# An antibody Fv against a bacterial GYD domain-containing protein

A phenylalanine on a short helix marks this site on a bacterial GYD domain-containing protein. To one side lie a strand and a loop bearing tyrosines; to the other, a run of glycines leads into a second helix.

Target sequence: MQFVTLAKAAPGRAKDLFGGGLAHLNSLAQQHGIHIQVAMITYGGYDLVSVWSAPDQATANRFLRAVAETGLLVTDTMLAVPAESF

Starting Fv: VH: QVQLVQSGAEVKKPGASVKVSCKASGYTFGNNPITWVRQAPGQGLEWMGWIFSMKDLDNYAQRLQGRVTMTTDTSTSTAYMELRSLRSDDTAVYYCARNIAFTIVTNTGALDPWGQGTLVTVSS VL: DIQMTQSPSSLSASVGDRVTITCRASQSIGNFLNWYQQKPGKAPKLLISAASSLQSGVPSRFSGSGSGTDFTLTISSLQPDDFATYYCQQRGYEGYTFGQGTKLEIK

Computed backbone of the complex, before any changes:
């Protein structure tokens, strides 16, 4: 299953996110069996954009819960399919 | 080829300030943090902090809080580190370095390349 | 702060020897550990990132391993050019921490 996440640093957490938080989030992804296909630091209204996959919805939910528990990010995560699949 | 070229050696008295420059070339300046590290004679490496102009953020080592300021000038692709209220134990070679893989996947804090170093000597 | 302890502080070895340098973190750092080589009068040079990823242009005799708290840099067959001081480095919320260094002397 593929997902797109748009994220911002949580209020007051930008220094934490860019100081070590990105590494911690990557470690959480590895621990949960998440494959990160794309990860970008962005200018504008968001700080991070990622495309990632999980083997099933339960795994994705556990990962998203672990990410939320860090308090580092405010996220908007969307289930996604490749456009060429249509 | 990515390069960081630092300003020349400086001799300072206790209580003075020093500002070391680090001119970057070969990549889009500001897309990666610049990290400052110092090394006292015969000693190991000590992290001082980083500056990330893309996000308008800095982060300083706790023991240097209040004495250090890191800035950038994007128009000249130059990073600066200013250390104030100098003491004799601030005598060191000061390095700038680029954080090479600043993405969620590859952000290990690895530093490449490094500047050539700037000797700052603090003596009465 | 995360403390990084290197062992040994110094060693002497001969050309052709297998050399192992260790680095221990005071708490788990996953694989966020980098290794540097520094020669006298020169800036450090990145050898290995993410515990085991060899940097482009670094000889294949260098390798890194480990995760969590215990990490190892290995030189499989020591060459004259490998005379240097080696540093491990971690990154975390509070910033970066370097090990105290390991001075490698060629006999």
């Amino acid at each position: 299953m593929q997902f797109v996440t748009l994220a911002k640093a949580a209020p007051g957490r930008a220094k934490d996110l860019f100081g070590g938080g990105l590494a911690h989030l990557n470690s959480l992804a590895q621990q949960h069996g998440i494959h990160i296909q794309v990860a970008m630091i962005t200018y504008g209204g968001y700080d991070l954009v990622s495309v990632w996959s999980a083997p099933d919805q339960a795994t994705a939910n556990r990962f998203l819960r672990a990410v939320a528990e860090t308090g580092l990010l405010v996220t908007d995560t969307m289930l996604a399919v490749p456009a060429e699949s249509f | 080829q990515v390069q960081l070229v630092q300003s020349g050696a400086e001799v300072k008295k206790p209580g003075a300030s020093v500002k070391v420059s680090c001119k970057a070339s070969g990549y889009t300046f500001g897309n990666n943090p610049i990290t400052w590290v110092r090394q006292a004679p015969g000693q190991g490496l000590e992290w001082m902090g980083w500056i990330f102009s893309m996000k308008d953020l800095d982060n300083y080592a706790q023991r240097l809080q209040g004495r250090v300021t890191m800035t950038t000038d994007t128009s000249t692709s130059t990073a600066y580190m200013e250390l104030r209220s100098l003491r004799s134990d601030d005598t060191a070679v000061y390095y700038c370095a680029r954080n090479i893989a600043f993405t969620i996947v590859t952000n290990t804090g690895a530093l490449d390349p490094w500047g050539q170093g700037t000797l700052v000597t603090v003596s009465s | 702060d995360i403390q990084m302890t290197q062992s040994p502080s110094s060693l002497s070895a001969s050309v052709g020897d297998r050399v192992t340098i260790t680095c221990r973190a005071s708490q788990s750092i996953g694989n966020f550990l980098n290794w540097y080589q520094q020669k006298p009068g020169k800036a450090p040079k990145l050898l290995i990132s993410a515990a085991s990823s060899l940097q482009s242009g670094v000889p294949s005799r260098f390798s890194g391993s480990g995760s969590g708290t215990d990490f190892t840099l290995t030189i499989s067959s020591l060459q004259p050019d490998d005379f240097a001081t080696y540093y491990c480095q971690q990154r975390g919320y509070e910033g970066y921490t370097f090990g105290q260094g390991t001075k490698l002397e060629i006999k």

The structures and binding outcomes here are all computed predictions, with no measurement behind them. Numbering is sequential along each chain. Binder residues are labelled heavy or light, and all others belong to the target.

At the start, heavy CDR-H2 surrounds that phenylalanine, Phe18, while CDR-H3 and the light chain reach the second helix around Ala23 and Asn26. Each trial edits the incumbent, the best design so far, and is compared with it.

## The glycine run and the second helix

Trial 1 changes heavy Val105 to Gln and heavy Gly109 to Tyr, both in CDR-H3. The valine grazes Asn26, and the glycine has no steady contact. With this pair adopted, the target is predicted to be held much more tightly, and the variant becomes the incumbent. Heavy Tyr109 lies against Gly19 and Gly20, heavy Gln105 makes no lasting contact, and heavy Asn107 gains a hydrogen bond to the Ala23 backbone. Glycines leave backbone exposed for a flat ring to cover, which may explain the gain, though neither edit is tested alone.

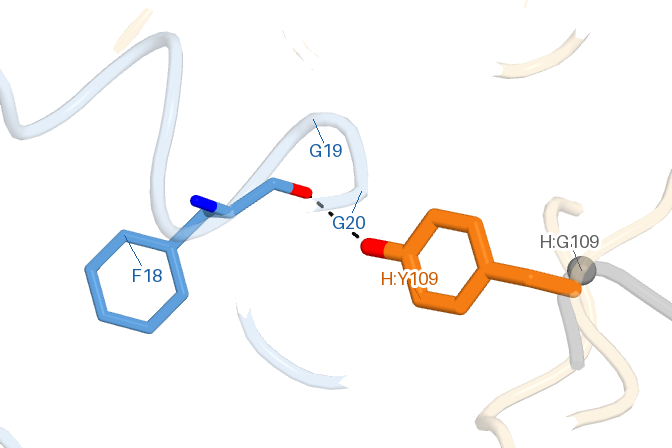
Heavy Gly109 to Tyr beside target Phe18, Gly19 and Gly20, with the old side chain gray, the new one orange and target residues blue. Here and below, any dashes link polar atoms that lie close in one sampled model; the discussion ignores those that don't recur across predictions.

Trial 2 changes heavy Gln105 to Lys, at a position clear of the target, and light Phe32 to Ile, where the CDR-L1 ring rests on Ala23 and His24. In this variant the modelled hold is about unchanged, so the incumbent stays. The lysine finds no partner, and the isoleucine keeps Ala23, suggesting that a ring is dispensable there.

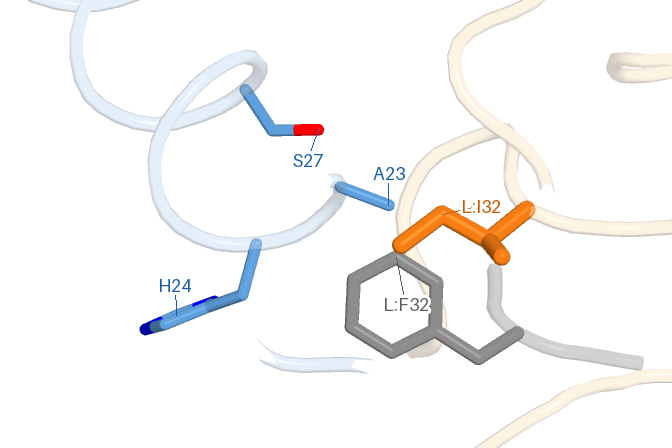
Light Phe32 to Ile, with target Ala23, His24 and Ser27.

Trial 3 combines heavy Asn107 to Ser with light Phe32 to Tyr. The asparagine hydrogen-bonds to Asn26, Ser27 and the Ala23 backbone, beside the phenylalanine's patch. Under these edits, the interface is expected to weaken. The tyrosine bonds to Asn26 and the Ala23 backbone, but the serine only brushes Asn26. It is probably too short to replace the amide's network.

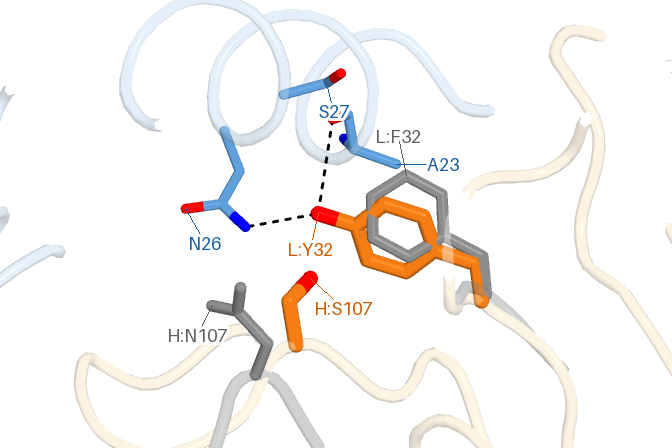
Light Phe32 to Tyr and heavy Asn107 to Ser near target Ala23, Asn26 and Ser27, with the old binder laid onto the new pose.

Trial 4 makes the edits heavy Leu57 to Phe, light Phe32 to Tyr and light Tyr93 to Arg. The old residues touch, respectively, Ala14 and Phe18; Ala23 and His24; and Asp16, Gly20, Gly21, His24 and Leu72. Together the changes sharply decrease predicted affinity. No reliable pose emerges, so contacts cannot identify the cause.

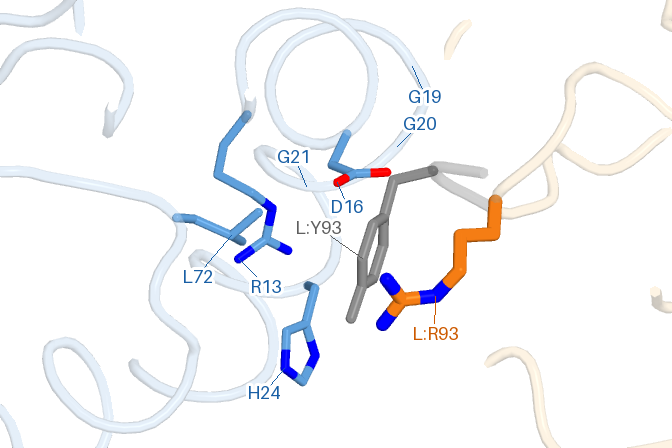
Light Tyr93 to Arg, with target Arg13, Asp16, Gly19, Gly20, Gly21, His24 and Leu72.

## Phe18, the neighbouring strand and the light-chain edge

Trial 5 changes heavy Phe52 to Tyr, heavy Met54 to Phe and light Arg91 to Leu. The phenylalanine meets Phe18, the methionine covers Ile41, Thr42 and Tyr43, and the arginine now only skims Gly19 and Gly20. Judged against the incumbent, the computed hold is firmer, and all these edits carry forward. The new rings keep their predecessors' partners, light Leu91 grazes His24, and heavy Lys55 adds contact with Ile41. A stiffer cover for the strand could help, as could removing an unpaired charge.

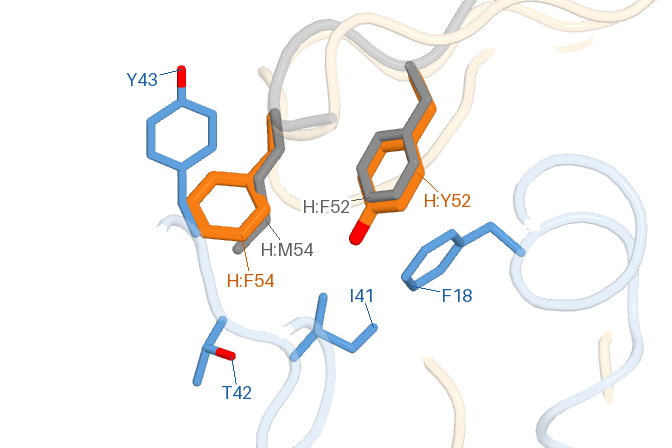
Heavy Met54 to Phe and heavy Phe52 to Tyr, with target Phe18, Ile41, Thr42 and Tyr43.

Trial 6 tries heavy Phe54 to Glu, light Phe32 to Tyr and light Gly92 to Trp. The heavy ring spans Ile41 to Tyr43, the light ring meets Ala23, His24 and Ser27, and the glycine just reaches Gly19. The prediction is that these edits weaken binding. The tyrosine adds hydrogen bonds and the tryptophan meets His24, but the glutamate retains only Tyr43. A carboxylate is plausibly a poor cover for nonpolar Ile41.

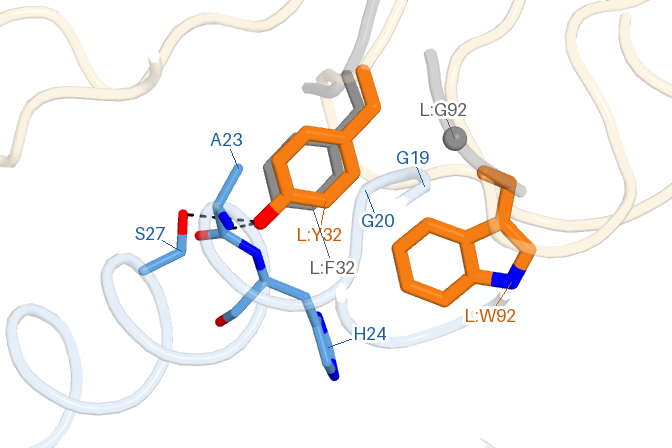
Light Phe32 to Tyr and light Gly92 to Trp, with target Gly19, Gly20, Ala23, His24 and Ser27.

Trial 7 changes heavy Trp50 to Gln and heavy Thr103 to His. The tryptophan lies across Lys15, Phe18 and Gly19, while the threonine grazes Asn26. Should these be adopted, the target is expected to be held more weakly. The histidine remains marginal, the glutamine bonds to the Phe18 backbone, and heavy Asp58 loses its backbone bond to Lys15. The polar contact seems a poor exchange for the indole's broad surface.

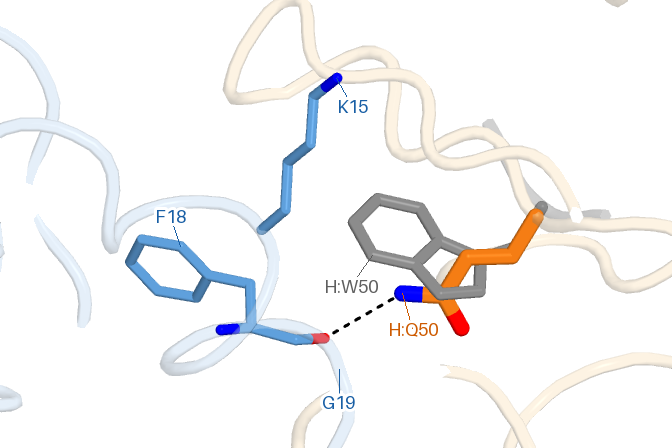
Heavy Trp50 to Gln, with target Lys15, Phe18 and Gly19.

Trial 8 pairs heavy Lys55 to Tyr with light Phe32 to Tyr, whose old ring sits on the second helix. The lysine runs along Phe18 and Ile41, bonds to the Thr42 backbone and forms a salt bridge with Asp47. In this variant the predicted hold is far weaker, with no dependable pose. The light edit still allows a pose in trials 3 and 6, so suspicion falls on swapping a slender cation for a bulky neutral ring.

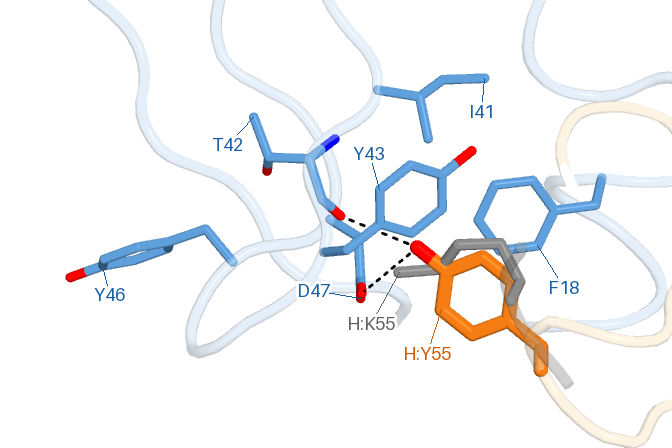
Heavy Lys55 to Tyr, with target Phe18, Ile41, Thr42, Tyr43, Tyr46 and Asp47.

## The helices under CDR-H3 and the adjoining loops

Trial 9 changes heavy Phe102 to Leu, light Tyr93 to Ile and light Glu94 to Thr. The phenylalanine touches Leu22, Ala23 and Asn26; the light residues have no steady contact in this incumbent. Under these edits, the modelled interface is about as strong, and none is kept. The leucine preserves the ring's contacts. The isoleucine reaches Asp16, Gly21 and His24 and bonds backbone to backbone with Gly20, while the threonine grazes Asp16. These added contacts bring no evident gain.

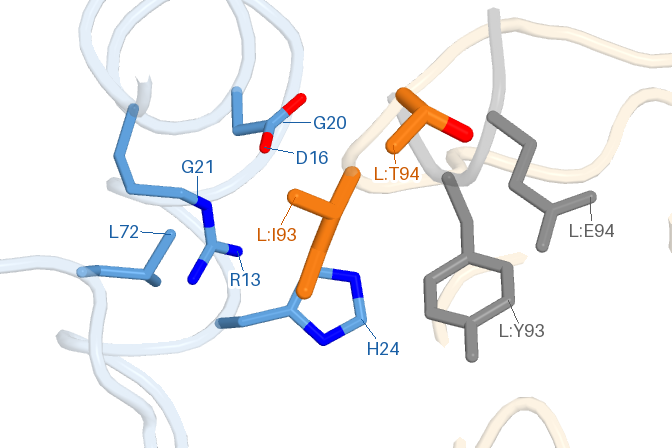
Light Tyr93 to Ile and light Glu94 to Thr, with target Arg13, Asp16, Gly20, Gly21, His24 and Leu72.

Trial 10 changes heavy Leu57 to Phe and heavy Phe102 to Trp. The leucine sits on Ala14 and Phe18, the phenylalanine on Leu22, Ala23 and Asn26. The pair decreases predicted affinity. The tryptophan adds Ala39, but heavy Phe57 trades Phe18 for Lys15, and heavy Asp58 loses its backbone bond there. Extra bulk may unsettle CDR-H2, which would also fit trial 4.

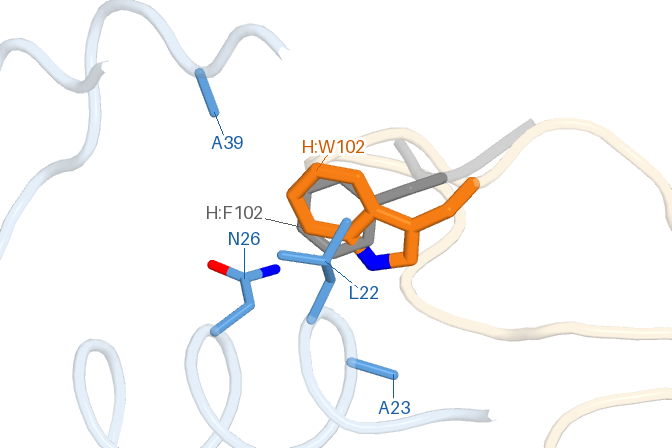
Heavy Phe102 to Trp, with target Leu22, Ala23, Asn26 and Ala39.

Trial 11 makes the edits heavy Tyr52 to Phe, heavy Thr103 to Asp and heavy Ile104 to Val. The tyrosine meets Phe18, the threonine skims Asn26, and the isoleucine touches Ile36 while its backbone bonds to Asn26. Against the incumbent, which stays, the computed hold is neither clearly firmer nor looser. The phenylalanine keeps Phe18 and adds Ile41, the aspartate remains peripheral, and the valine keeps Ile36 and adds a backbone bond to Gln30. The hydroxyl and the longer branch both appear optional.

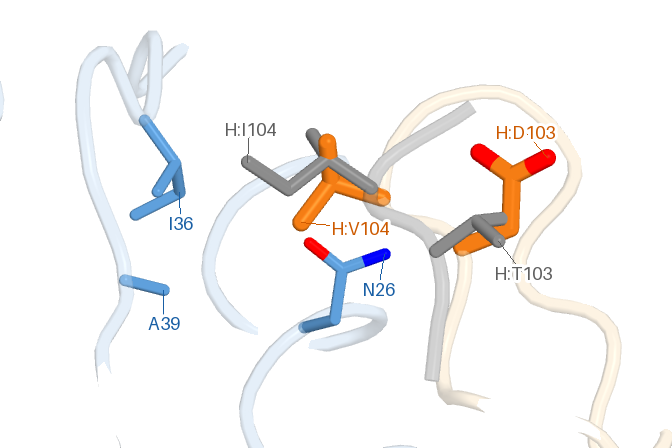
Heavy Ile104 to Val and heavy Thr103 to Asp, with target Asn26, Ile36 and Ala39.

Trial 12 combines heavy Phe102 to Leu with light Phe32 to Val. Both rings touch Ala23, the heavy one also meeting Leu22 and Asn26, the light one His24 and Ser27. The expectation is that this pair strengthens binding, and it becomes the incumbent. The leucine has no steady contact, the valine keeps Ala23 and His24, and light Asn31 gains a hydrogen bond to Ser27. Smaller side chains may let the helix settle better, though the same leucine brings no net gain among trial 9's edits.

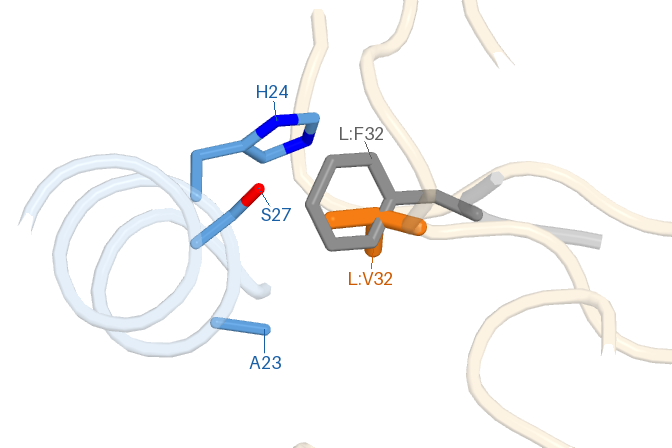
Light Phe32 to Val, with target Ala23, His24 and Ser27.

## The charged rim and the Asn26 face

Trial 13 changes heavy Tyr52 to Ile, heavy Asn59 to Arg and light Gly92 to Ser. The tyrosine touches Phe18, the asparagine Lys15, and the glycine lightly meets Gly19, Gly20 and His24. With these adopted, the target is predicted to be held more weakly. The arginine forms a salt bridge with Asp16, the serine stays marginal, and the isoleucine keeps Phe18. However, heavy Trp50 loses Phe18, heavy Phe54 loses Thr42 and heavy Lys55 loses Ile41. Looser central packing probably outweighs the added charge pairing.

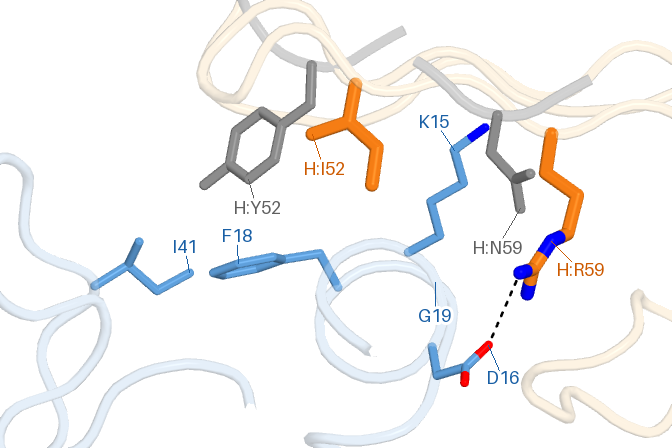
Heavy Tyr52 to Ile and heavy Asn59 to Arg, with target Lys15, Asp16, Phe18, Gly19 and Ile41.

Trial 14 changes heavy Tyr109 to Arg and light Val32 to Lys. Both old residues now rest on Ala23, the valine also on His24. In this variant the modelled hold is much weaker. The arginine only brushes Leu22 and Ile41, the lysine meets Ala23 and Ser27, and light-chain hydrogen bonds to Gly19, His24 and Ser27 disappear. Long cations likely suit this patch poorly, since it offers them no acidic partner.

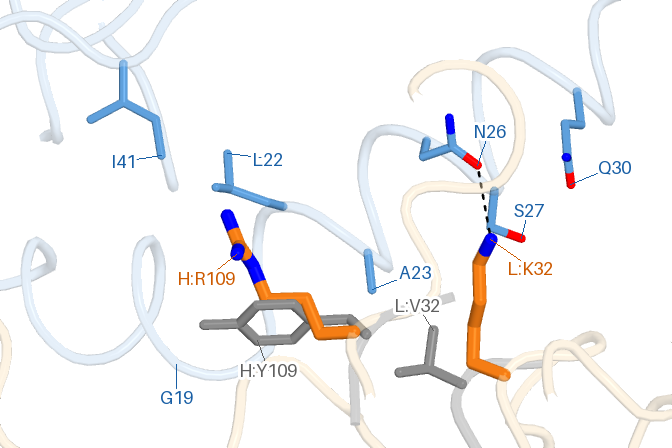
Light Val32 to Lys and heavy Tyr109 to Arg, with target Gly19, Leu22, Ala23, Asn26, Ser27, Gln30 and Ile41.

Trial 15 tries heavy Lys55 to Leu, heavy Asn59 to Thr and heavy Asn107 to Thr. The lysine bonds to Thr42 and Asp47, and the asparagines meet Lys15 and Asn26, respectively. Under these edits, the interface is expected to weaken. The leucine still touches Phe18 and Ile41 but cannot make the lysine's polar bonds. Heavy Thr59 scarcely reaches Lys15, and heavy Thr107 touches Asn26 without a hydrogen bond. Packing alone seems insufficient.

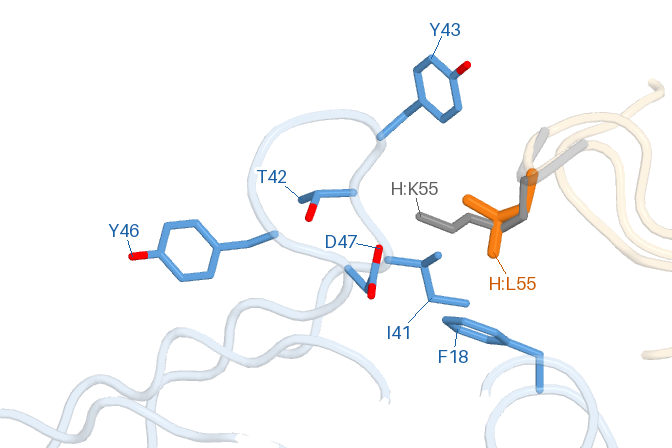
Heavy Lys55 to Leu, with target Phe18, Ile41, Thr42, Tyr43, Tyr46 and Asp47.

Trial 16 pairs heavy Lys55 to Tyr with light Val32 to His. The lysine again links Phe18, Ile41, Thr42 and Asp47, and the valine covers Ala23 and His24. The changes greatly decrease predicted affinity, leaving no trustworthy pose. The echo of trial 8, with a different light edit, points toward the lysine's replacement.

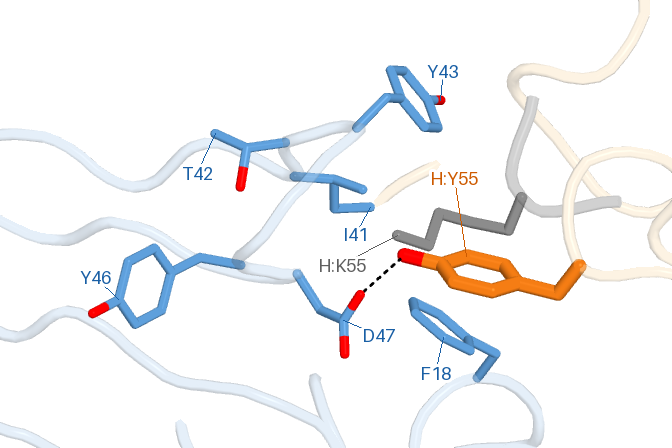
Heavy Lys55 to Tyr, with target Phe18, Ile41, Thr42, Tyr43, Tyr46 and Asp47.

Trial 17 changes heavy Tyr52 to Trp and heavy Asn107 to Ser. The tyrosine rests on Phe18, and the asparagine hydrogen-bonds to Asn26. Judged against the incumbent, the computed hold is looser. The tryptophan reaches Phe18 and Ile41, while the serine touches Asn26 and Ser27 without bonding. The missing amide is a likely cause, as in trials 3 and 15, though the larger ring may contribute.

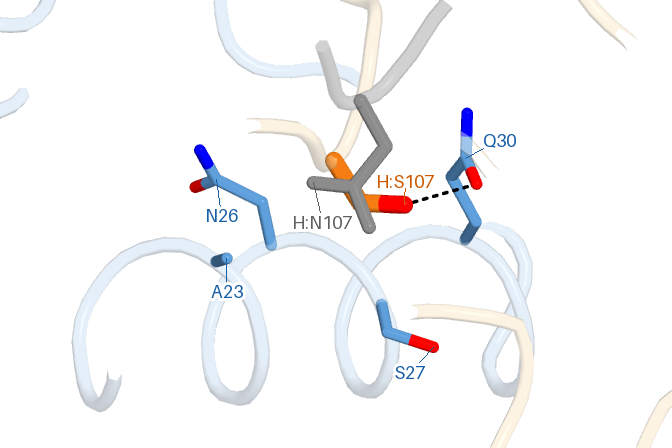
Heavy Asn107 to Ser, with target Ala23, Asn26, Ser27 and Gln30.

## The whole interface

The best design comes from trial 12. It carries heavy Tyr52, Phe54, Leu102, Gln105 and Tyr109, with light Val32 and Leu91. Its interface is modelled with confidence, and it is predicted to bind far better than the start.

Final Fv: VH: QVQLVQSGAEVKKPGASVKVSCKASGYTFGNNPITWVRQAPGQGLEWMGWIYSFKDLDNYAQRLQGRVTMTTDTSTSTAYMELRSLRSDDTAVYYCARNIALTIQTNTYALDPWGQGTLVTVSS VL: DIQMTQSPSSLSASVGDRVTITCRASQSIGNVLNWYQQKPGKAPKLLISAASSLQSGVPSRFSGSGSGTDFTLTISSLQPDDFATYYCQQLGYEGYTFGQGTKLEIK

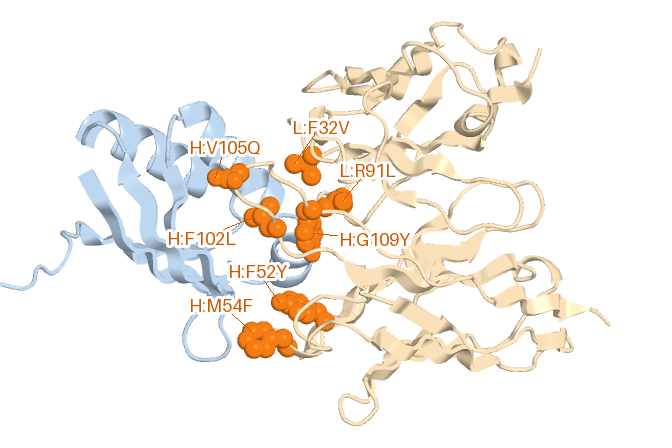
The final complex, with the target pale blue, the binder pale orange and side chains that differ from the start as orange spheres.

Since every trial combines edits, preferences at single positions remain inferences. Around Phe18, the predictions favor a nonpolar enclosure: heavy Trp50, tyrosine or phenylalanine at heavy 52, and heavy Leu57. Heavy Phe54 covers Ile41 to Tyr43. The best-supported feature is heavy Lys55, whose chain lies on Phe18 and Ile41 while its charged tip reaches Thr42 and Asp47.

Along the second helix, the predictions favor the amide of heavy Asn107 at Asn26, a ring at heavy 109 near Ala23 and the glycines, and compact nonpolar residues at heavy 102 and light 32. A branched aliphatic residue at heavy 104 suits Ile36.

They disfavor replacing heavy Lys55, shortening heavy Asn107, enlarging heavy Leu57, putting polar residues at heavy 50 or 54, and placing long cations against Ala23. Extra hydrogen bonds or salt bridges at the rim do not appear to repay the loss of central contacts.